The target is enamine deaminase RidA from an unclassified betaproteobacterium.

Target sequence: MAKEFHNPEPFRSENRPYAMAVKAGKLVFLAGQLGVEFIDGRRTVVAPGNAERQIEKIFINMRSVLEGVGAGLADICWLQIFVTNIDDRLGMDAVRRRFFGETELPAATMVEVSRLALPGTVVEVNAIAVIEDR

Starting minibinder: GLEELKELAKEMDYAVAIAPQELFGGEKEEALIRLPYKDKGDVYAKVVKTKKETKAEMLTKEEFEKKVKELEEKYDLVTLVFDKEELLKYLE

Modelled complex:
Amino acid sequence: MAKEFHNPEPFRSENRPYAMAVKAGKLVFLAGQLGVEFIDGRRTVVAPGNAERQIEKIFINMRSVLEGVGAGLADICWLQIFVTNIDDRLGMDAVRRRFFGETELPAATMVEVSRLALPGTVVEVNAIAVIEDR
Amino acid sequence: GLEELKELAKEMDYAVAIAPQELFGGEKEEALIRLPYKDKGDVYAKVVKTKKETKAEMLTKEEFEKKVKELEEKYDLVTLVFDKEELLKYLE
């Protein structure tokens, strides 16, 4: 089964050693998403230190990447959420409910880590999606 | 200094910082900060954070621009956009 490597807008100009999404059959593996925008060719961290606003931006970015491969947030079956302060969970849970609803929710793990890759970031999320029948 | 920057930060709507990615998590983390300050012109500063303390040096526009160019030659830079509350917490 062939792998398809995708770097959909706005992420295509990023010169990083990973793809934004890799599709293998029905499975889509997403790179970790951060609360960033691309402005003038540079990553801009939005709301530094603010987990609630960052995870909101993450889900918006994640939805854009998934749309680039013919999927949506509803196709996500599994989430991993990395935070720098686990006490931010409740505020982030409210955002998660707004984006994923109340039923058929993805499996998920949230853990605290000492640091993420970019200054100002406090949340990172990766995911696996399943795309059913074409 | 840091206290002056904190007082000025209380009066702004937002701030923009440029930070070297490679210095993040090291002994000294640096950021070059610009506060747009409508009535008095922009404020510029260099902030250095260590595990023990945060220090700030107020800069002229010319000094700020020079330091940005020097950092761009050495490092991958990331932009951060703060509101007031986020900036004040960052300066703690």

All the structures and binding changes described here come from computer prediction, and none has been measured in the lab.

## Round 1: Phe24→Tyr

The binder's Phe24 sits in a loop and rests against the target's Arg115, Ala117, Leu118 and Pro119. Changing it to tyrosine gives a predicted gain, and this becomes the working design. The ring keeps those neighbors and adds a hydrogen bond to the backbone of the target's Leu116. Tyrosine likely helps by offering a polar group without giving up aromatic packing.

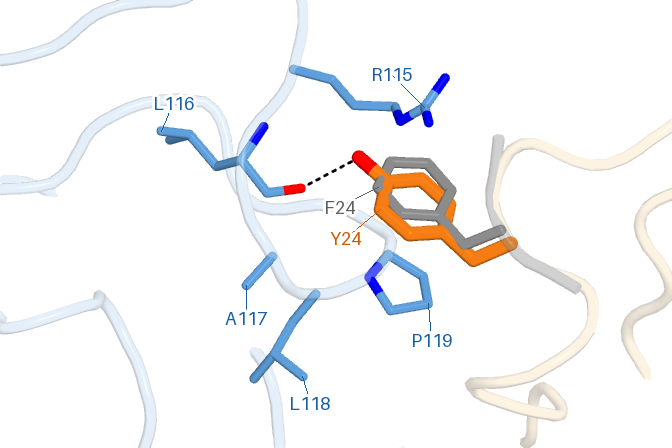
Phe24→Tyr beside target residues Arg115 through Pro119, with the old side chain gray, the new one orange and the target's residues blue. Throughout, dashed lines are the polar contacts of just the one model drawn; the text goes by what most predictions agree on, which may be fewer bonds.

## Round 2: Ile18→Glu, Gln21→Ala, Leu80→Trp

On the binder's first strand, Ile18 grazes the target's Arg42. Its loop residue Gln21 hydrogen-bonds to the target's Arg43 and touches Leu118, while Leu80, on the fifth strand, lies against the target's Pro48 and Pro119.

Predicted affinity decreases sharply, so the working design stays. The variant has no reliable placement on the target, and this round alone cannot say which mutation is responsible.

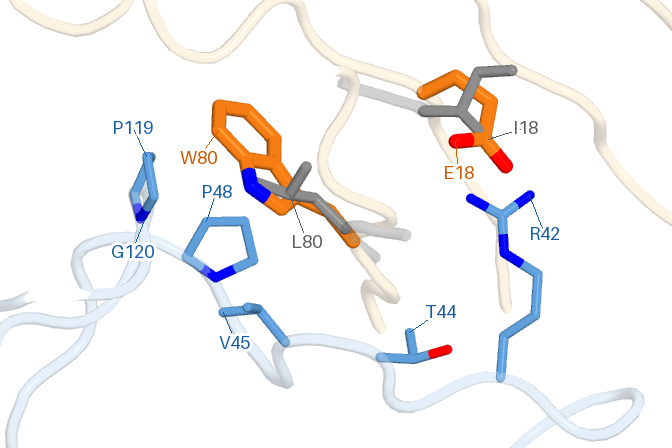
Leu80→Trp and Ile18→Glu with target residues Arg42, Val45, Pro48 and Pro119.

## Round 3: Tyr24→Ser, Glu86→Met

The binder's Tyr24 covers the target loop from Arg115 to Pro119. Glu86, in the binder's third helix, touches the target's Ala47, hydrogen-bonds to Asn50 and forms a salt bridge with Arg53.

The pair is computed to be unfavorable and is dropped. Ser24 makes a backbone hydrogen bond to the target's Arg115 but packs only against Pro119. Met86 meets the target's Ala47 and Pro48 without any polar bonds. The binder also loses Asp83's salt bridge to target Arg53 and Val81's backbone bond to target Ala47. Reduced packing and lost charge pairing could both contribute.

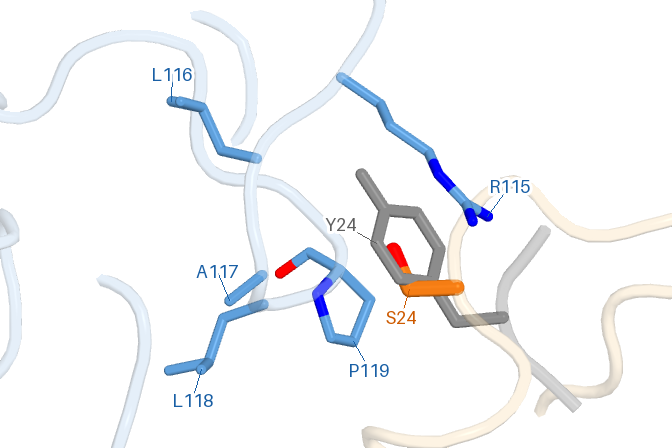
Tyr24→Ser next to the target's Arg115 through Pro119.

## Round 4: Gln21→Tyr, Tyr24→Val, Leu80→Thr

Here the binder's Gln21, which bonds to target Arg43, gains a ring. Tyr24 and Leu80, which both lean on target Pro119, get smaller. The result is a large predicted loss, and the mutations are discarded. No dependable complex emerges, though shrinking the side chains around that proline is a plausible cause.

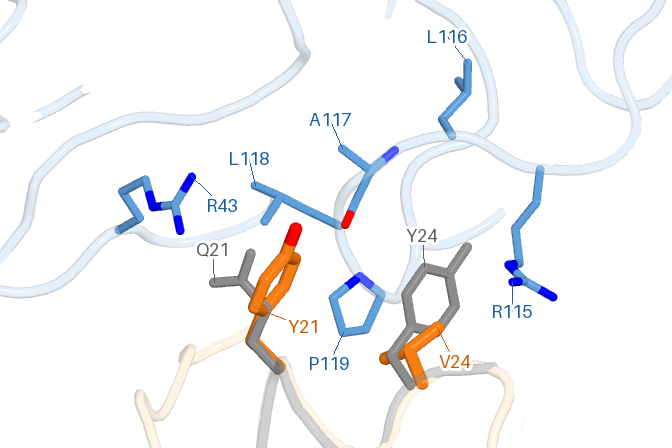
Tyr24→Val and Gln21→Tyr, overlaid on the earlier pose, with target Arg43 and Arg115 through Pro119.

## Round 5: Leu77→Val, Phe82→Ile

Both positions lie on the binder's fifth strand, where Leu77 brushes the target's Arg42 and Phe82 packs against its Pro48. This variant is predicted to bind worse and is not kept.

Val77 now rests on target Arg42, Ile82 still meets Pro48, and the binder's Asp76 gains a salt bridge to target Arg43. However, the binder's Val81 loses its backbone hydrogen bonds to target Val45 and Ala47, and Tyr24 loses its bond to target Leu116. The backbone pairing may be worth more than the added contacts.

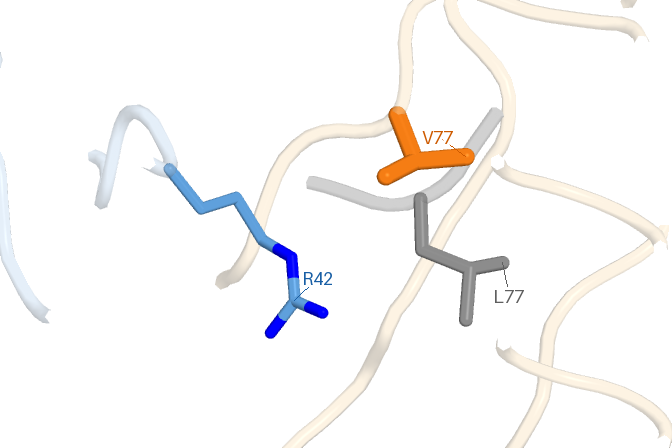
Leu77→Val beside the target's Arg42.

## Round 6: Tyr24→Leu, Leu77→Phe

The binder trades its ring at 24, which lies along target Arg115 to Pro119, for a ring at 77, where leucine only skims target Arg42. The exchange is predicted to destabilize the complex greatly and is set aside. With the binding arrangement uncertain, neither mutation can be singled out.

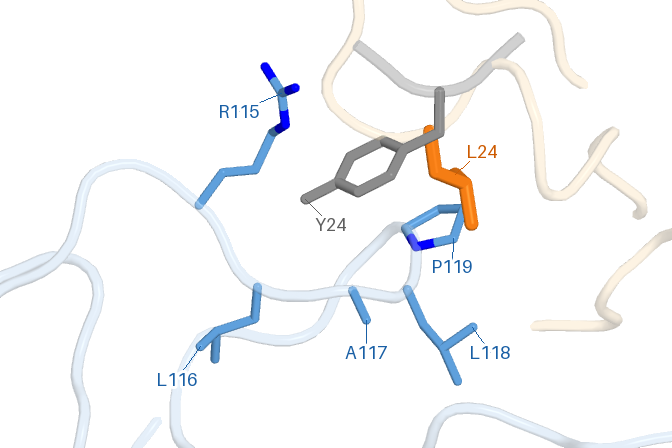
Tyr24→Leu, superimposed on the earlier pose, with target Arg115 through Pro119.

## Round 7: Leu77→Gln, Leu80→Thr

These strand leucines become polar: the binder's Leu77 at the fringe of target Arg42, and Leu80 against target Pro48 and Pro119. Predicted affinity falls steeply, leaving the working design unchanged. No convincing docking is found. Proline rings offer a largely nonpolar surface, which a small threonine may cover poorly.

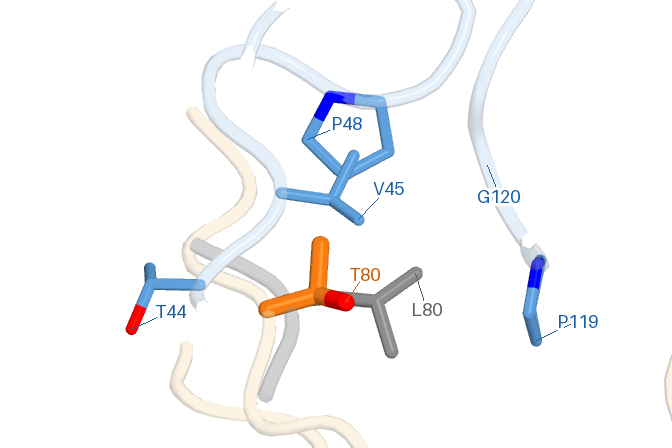
Leu80→Thr, laid onto the earlier pose, near target Val45, Pro48 and Pro119.

## Round 8: Leu80→Trp

The binder's Leu80, in contact with target Pro48 and Pro119, now becomes tryptophan with no other change. This is computed to be strongly unfavorable and is not adopted. The binder has no well-defined position on the target, so this mutation could by itself account for round 2. The bulky ring may not be accommodated in the binder as it stands.

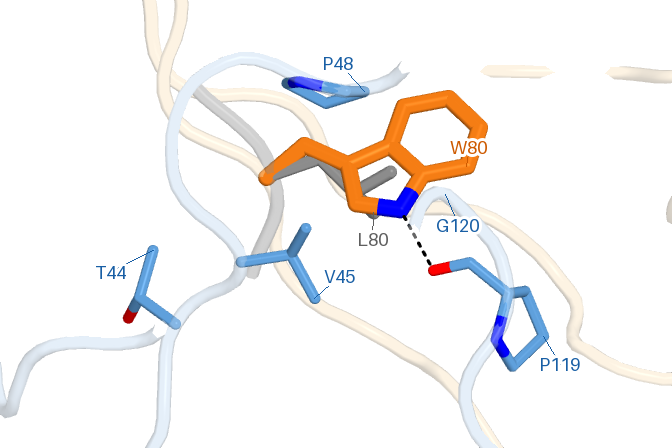
Leu80→Trp with the target's Thr44, Val45, Pro48, Pro119 and Gly120.

## Round 9: Tyr24→Leu, Gly25→Asp, Leu80→Asn

The binder's Tyr24 and Leu80 share target Pro119, and its loop residue Gly25 makes slight contact with target Arg115. Mutating all three brings a large predicted loss, and none is retained. The modelled complex is too uncertain to show whether Asp25 reaches the arginine. As in round 4, reduced packing at 24 and 80 is a possible explanation.

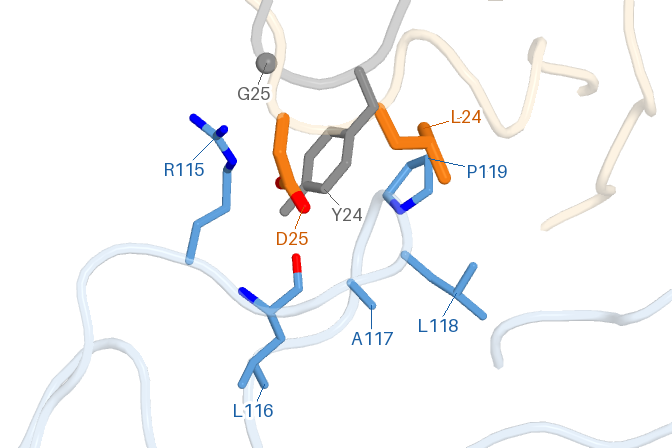
Tyr24→Leu and Gly25→Asp, overlaid on the earlier pose, beside target Arg115 through Pro119.

## Round 10: Glu86→Asn

The binder's Glu86 bonds to target Asn50 and Arg53, and asparagine is a shorter, neutral replacement. Predicted affinity is essentially unchanged, and the working design keeps glutamate.

Asn86 hydrogen-bonds to the backbone of target Pro48, and the binder's Gly25 gains a backbone bond to target Arg115. These may offset the losses, which include the salt bridges to target Arg53 and the bonds from binder Tyr24 to target Leu116 and binder Val81 to target Ala47.

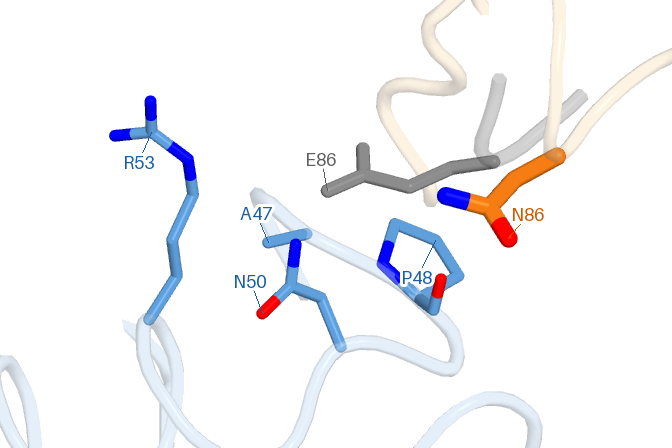
Glu86→Asn with target Ala47, Pro48, Asn50 and Arg53.

## Round 11: Ala19→Val, Leu80→Trp

Ala19, on the binder's first strand, has no consistent contact with the target, while Leu80 touches target Pro48 and Pro119. Together the mutations are predicted to stabilize the complex, and both enter the working design.

Trp80 spreads across the target's Val45, Pro48, Pro119 and Gly120 and hydrogen-bonds to the Pro119 backbone. The binder's Val78 now packs against target Leu118 and Pro119. Its Gln21 moves from target Arg43 and Leu118 to Pro119, and its Tyr24 stops packing on target Arg115.

Val19 makes no lasting target contact, yet it is the only difference from round 8. It may adjust the binder's own packing so that the tryptophan fits, though the contacts do not show how.

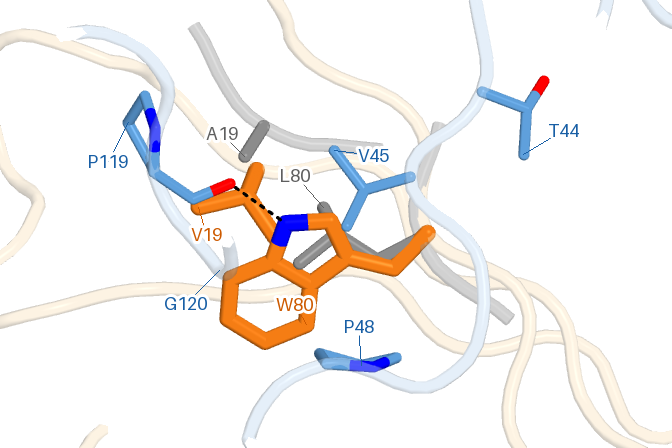
Leu80→Trp and Ala19→Val, with target Val45, Pro48, Pro119 and Gly120.

## Round 12: Phe82→Gln, Asp83→Trp

The binder's Phe82 lies on target Pro48, and Asp83, in the following loop, pairs with target Arg53. Predicted affinity decreases, so both original residues stay. Gln82 still touches the proline, and Trp83 rests against the arginine but cannot form a salt bridge. The binder's Val81 also loses its packing on target Val46, as does Glu86 on target Arg53. The missing charge or the missing ring at 82 could be responsible.

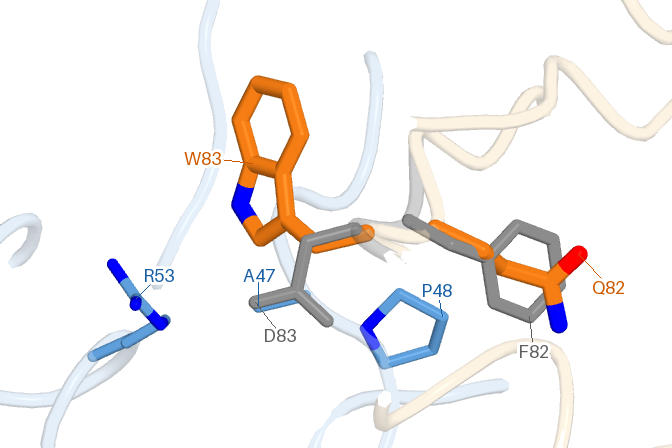
Asp83→Trp and Phe82→Gln near target Ala47, Pro48 and Arg53.

## Round 13: Glu86→Leu

In the working design, Glu86 packs against target Ala47, Asn50 and Arg53, with polar bonds to the last two. With leucine there, the binder is predicted to bind much worse, and the mutation is dropped. Leu86 touches only target Ala47. Since asparagine was tolerated earlier, the likely problem is that leucine can make neither a salt bridge nor a side-chain hydrogen bond.

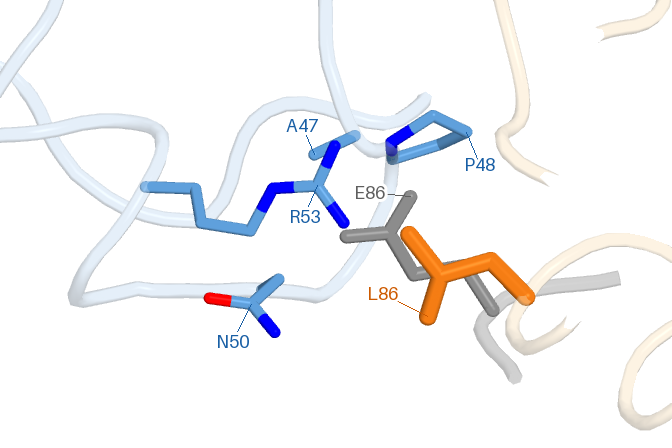
Glu86→Leu beside target Ala47, Pro48, Asn50 and Arg53.

## Round 14: Trp80→Phe, Glu86→Asp

Both substitutions are conservative, shrinking the binder's Trp80, which bonds to target Pro119, and Glu86, which reaches target Asn50 and Arg53. They produce a predicted loss and are not carried forward.

Phe80 keeps the same packing partners but lacks the ring NH for a hydrogen bond. Asp86 keeps only the salt bridge, and the binder's Val78 leaves target Leu118 and Pro119. New contacts, including a salt bridge from binder Arg34 to target Asp40, apparently do not compensate.

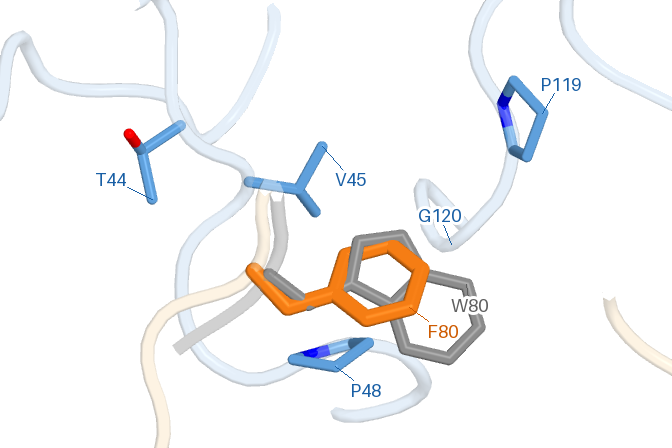
Trp80→Phe with target Val45, Pro48, Pro119 and Gly120.

## Round 15: Thr79→Ile

The binder's Thr79 touches target Arg42 and Thr44, and its backbone pairs with that of target Val45. Isoleucine is computed to be about neutral, so threonine remains. All these contacts persist, probably because both residues are β-branched and suit a strand, and the pairing needs no hydroxyl.

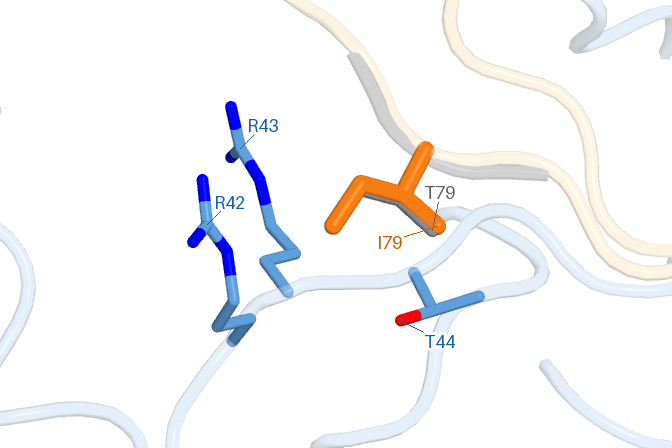
Thr79→Ile alongside target Arg42, Arg43 and Thr44.

## Round 16: Gln21→Glu, Glu72→Leu

The binder's Gln21 rests on target Pro119, and Glu72, in its second helix, only just reaches target Arg42. The pair is computed to be highly unfavorable and is left behind. Glu21 still meets the proline, and Leu72 has no persistent partner on the target. These small contact changes do not explain so large an effect.

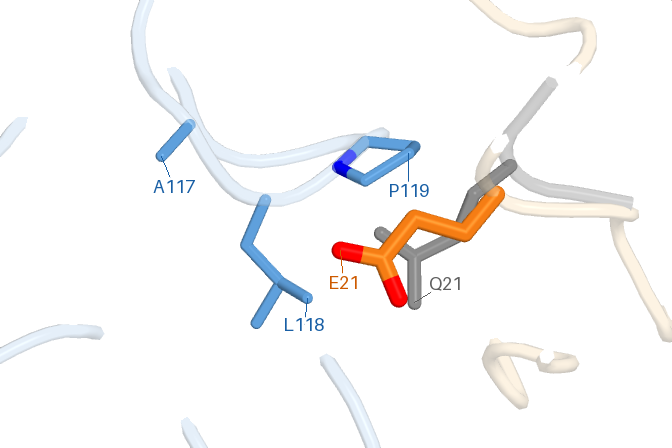
Gln21→Glu near target Ala117, Leu118 and Pro119.

## Round 17: Asp83→Thr, Glu86→Lys

The binder's Asp83 and Glu86 both form salt bridges with target Arg53. Replacing them causes a large predicted loss, so the working design stands. No trustworthy bound structure results, but removing both acids and bringing a positive charge near an arginine would plausibly be repulsive.

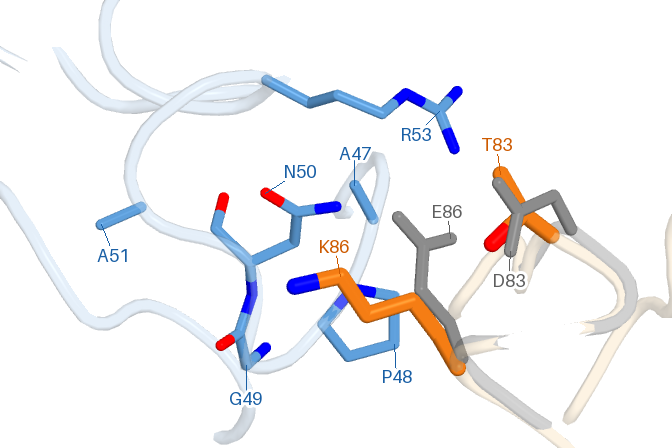
Glu86→Lys and Asp83→Thr, superimposed on the earlier pose, with target Ala47, Asn50 and Arg53.

## Round 18: Gln21→Leu, Tyr24→Arg, Glu86→Val

The binder's Gln21 and Tyr24 both contact target Pro119, while Glu86 holds target Asn50 and Arg53. This variant is predicted to bind far worse and is discarded. Its placement is unresolved. A nonpolar residue at 86 echoes round 13, although the loop mutations may contribute too.

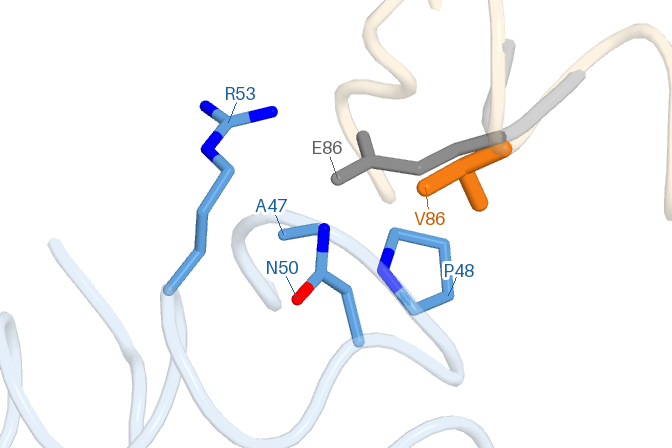
Glu86→Val, laid onto the earlier pose, near target Ala47, Asn50 and Arg53.

## Round 19: Ile18→Glu, Gln21→Ala, Val81→Ile

The binder's Ile18 now has no regular target contact, and Gln21 touches target Pro119. Its Val81 packs against target Thr44 and Val46 and pairs with the backbone of Val45 and Ala47. Predicted affinity increases, and all three mutations join the working design.

Glu18 forms a salt bridge with target Arg42, while Ala21 and Ile81 keep their predecessors' contacts. The binder also gains a hydrogen bond from Thr79 to target Arg42 and a backbone bond from Tyr24 to target Arg115. The new charge pair is a plausible contributor, but no variant isolates it. The mutations at 18 and 21 also appeared in round 2, where Trp80 without Val19 may have masked their effect.

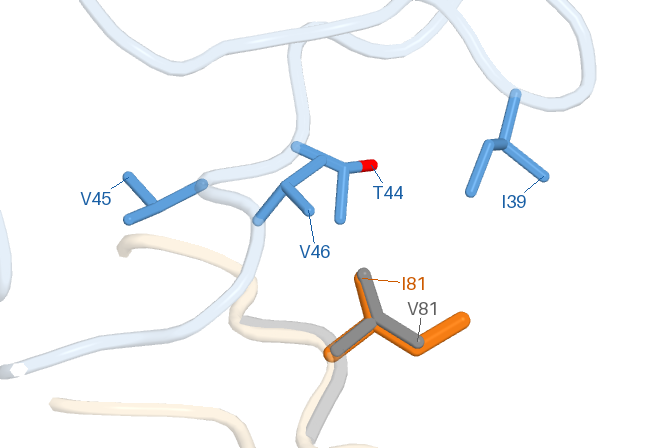
Val81→Ile with target Ile39, Thr44, Val45 and Val46.

## The resulting design

The best design overall comes from round 19 and carries Ile18→Glu, Ala19→Val, Gln21→Ala, Phe24→Tyr, Leu80→Trp and Val81→Ile. It is predicted to bind far better than the starting minibinder, with a confidently modelled interface.

Final sequence: GLEELKELAKEMDYAVAEVPAELYGGEKEEALIRLPYKDKGDVYAKVVKTKKETKAEMLTKEEFEKKVKELEEKYDLVTWIFDKEELLKYLE

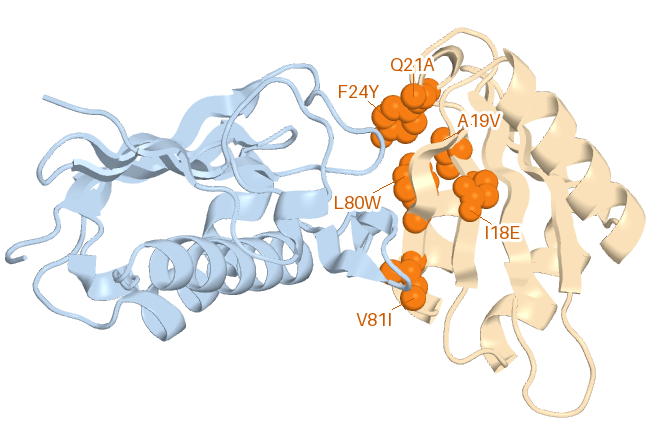
The whole final complex, with the target pale blue, the binder pale orange and side chains that differ from the start as orange spheres.

## What this target wants

The predictions favor a binder strand that pairs with the backbone of the target's Val45 and Ala47. β-branched residues suit this job: threonine or isoleucine at binder position 79, and valine or isoleucine at 81.

They also favor covering the target's prolines. The binder's Phe82 lies on Pro48, its Tyr24, Ala21 and Val78 lie on Pro119, and its Trp80 spans both. Tyrosine and tryptophan combine broad packing with hydrogen bonds to the target's backbone, but Trp80 is favored only in the company of Val19.

Around this patch, the preferred design sets acids against the target's arginines: binder Glu18 by Arg42, and binder Asp83 and Glu86 by Arg53. Position 86 tolerated asparagine in an earlier working design, so polar bonding may matter more than charge itself.

The predictions argue against nonpolar or positive residues at binder position 86, nonaromatic residues at 24, small polar residues at 80, and changes that loosen the strand pairing. Apart from leucine at 86, these warnings rest on combined mutations and are correspondingly less certain.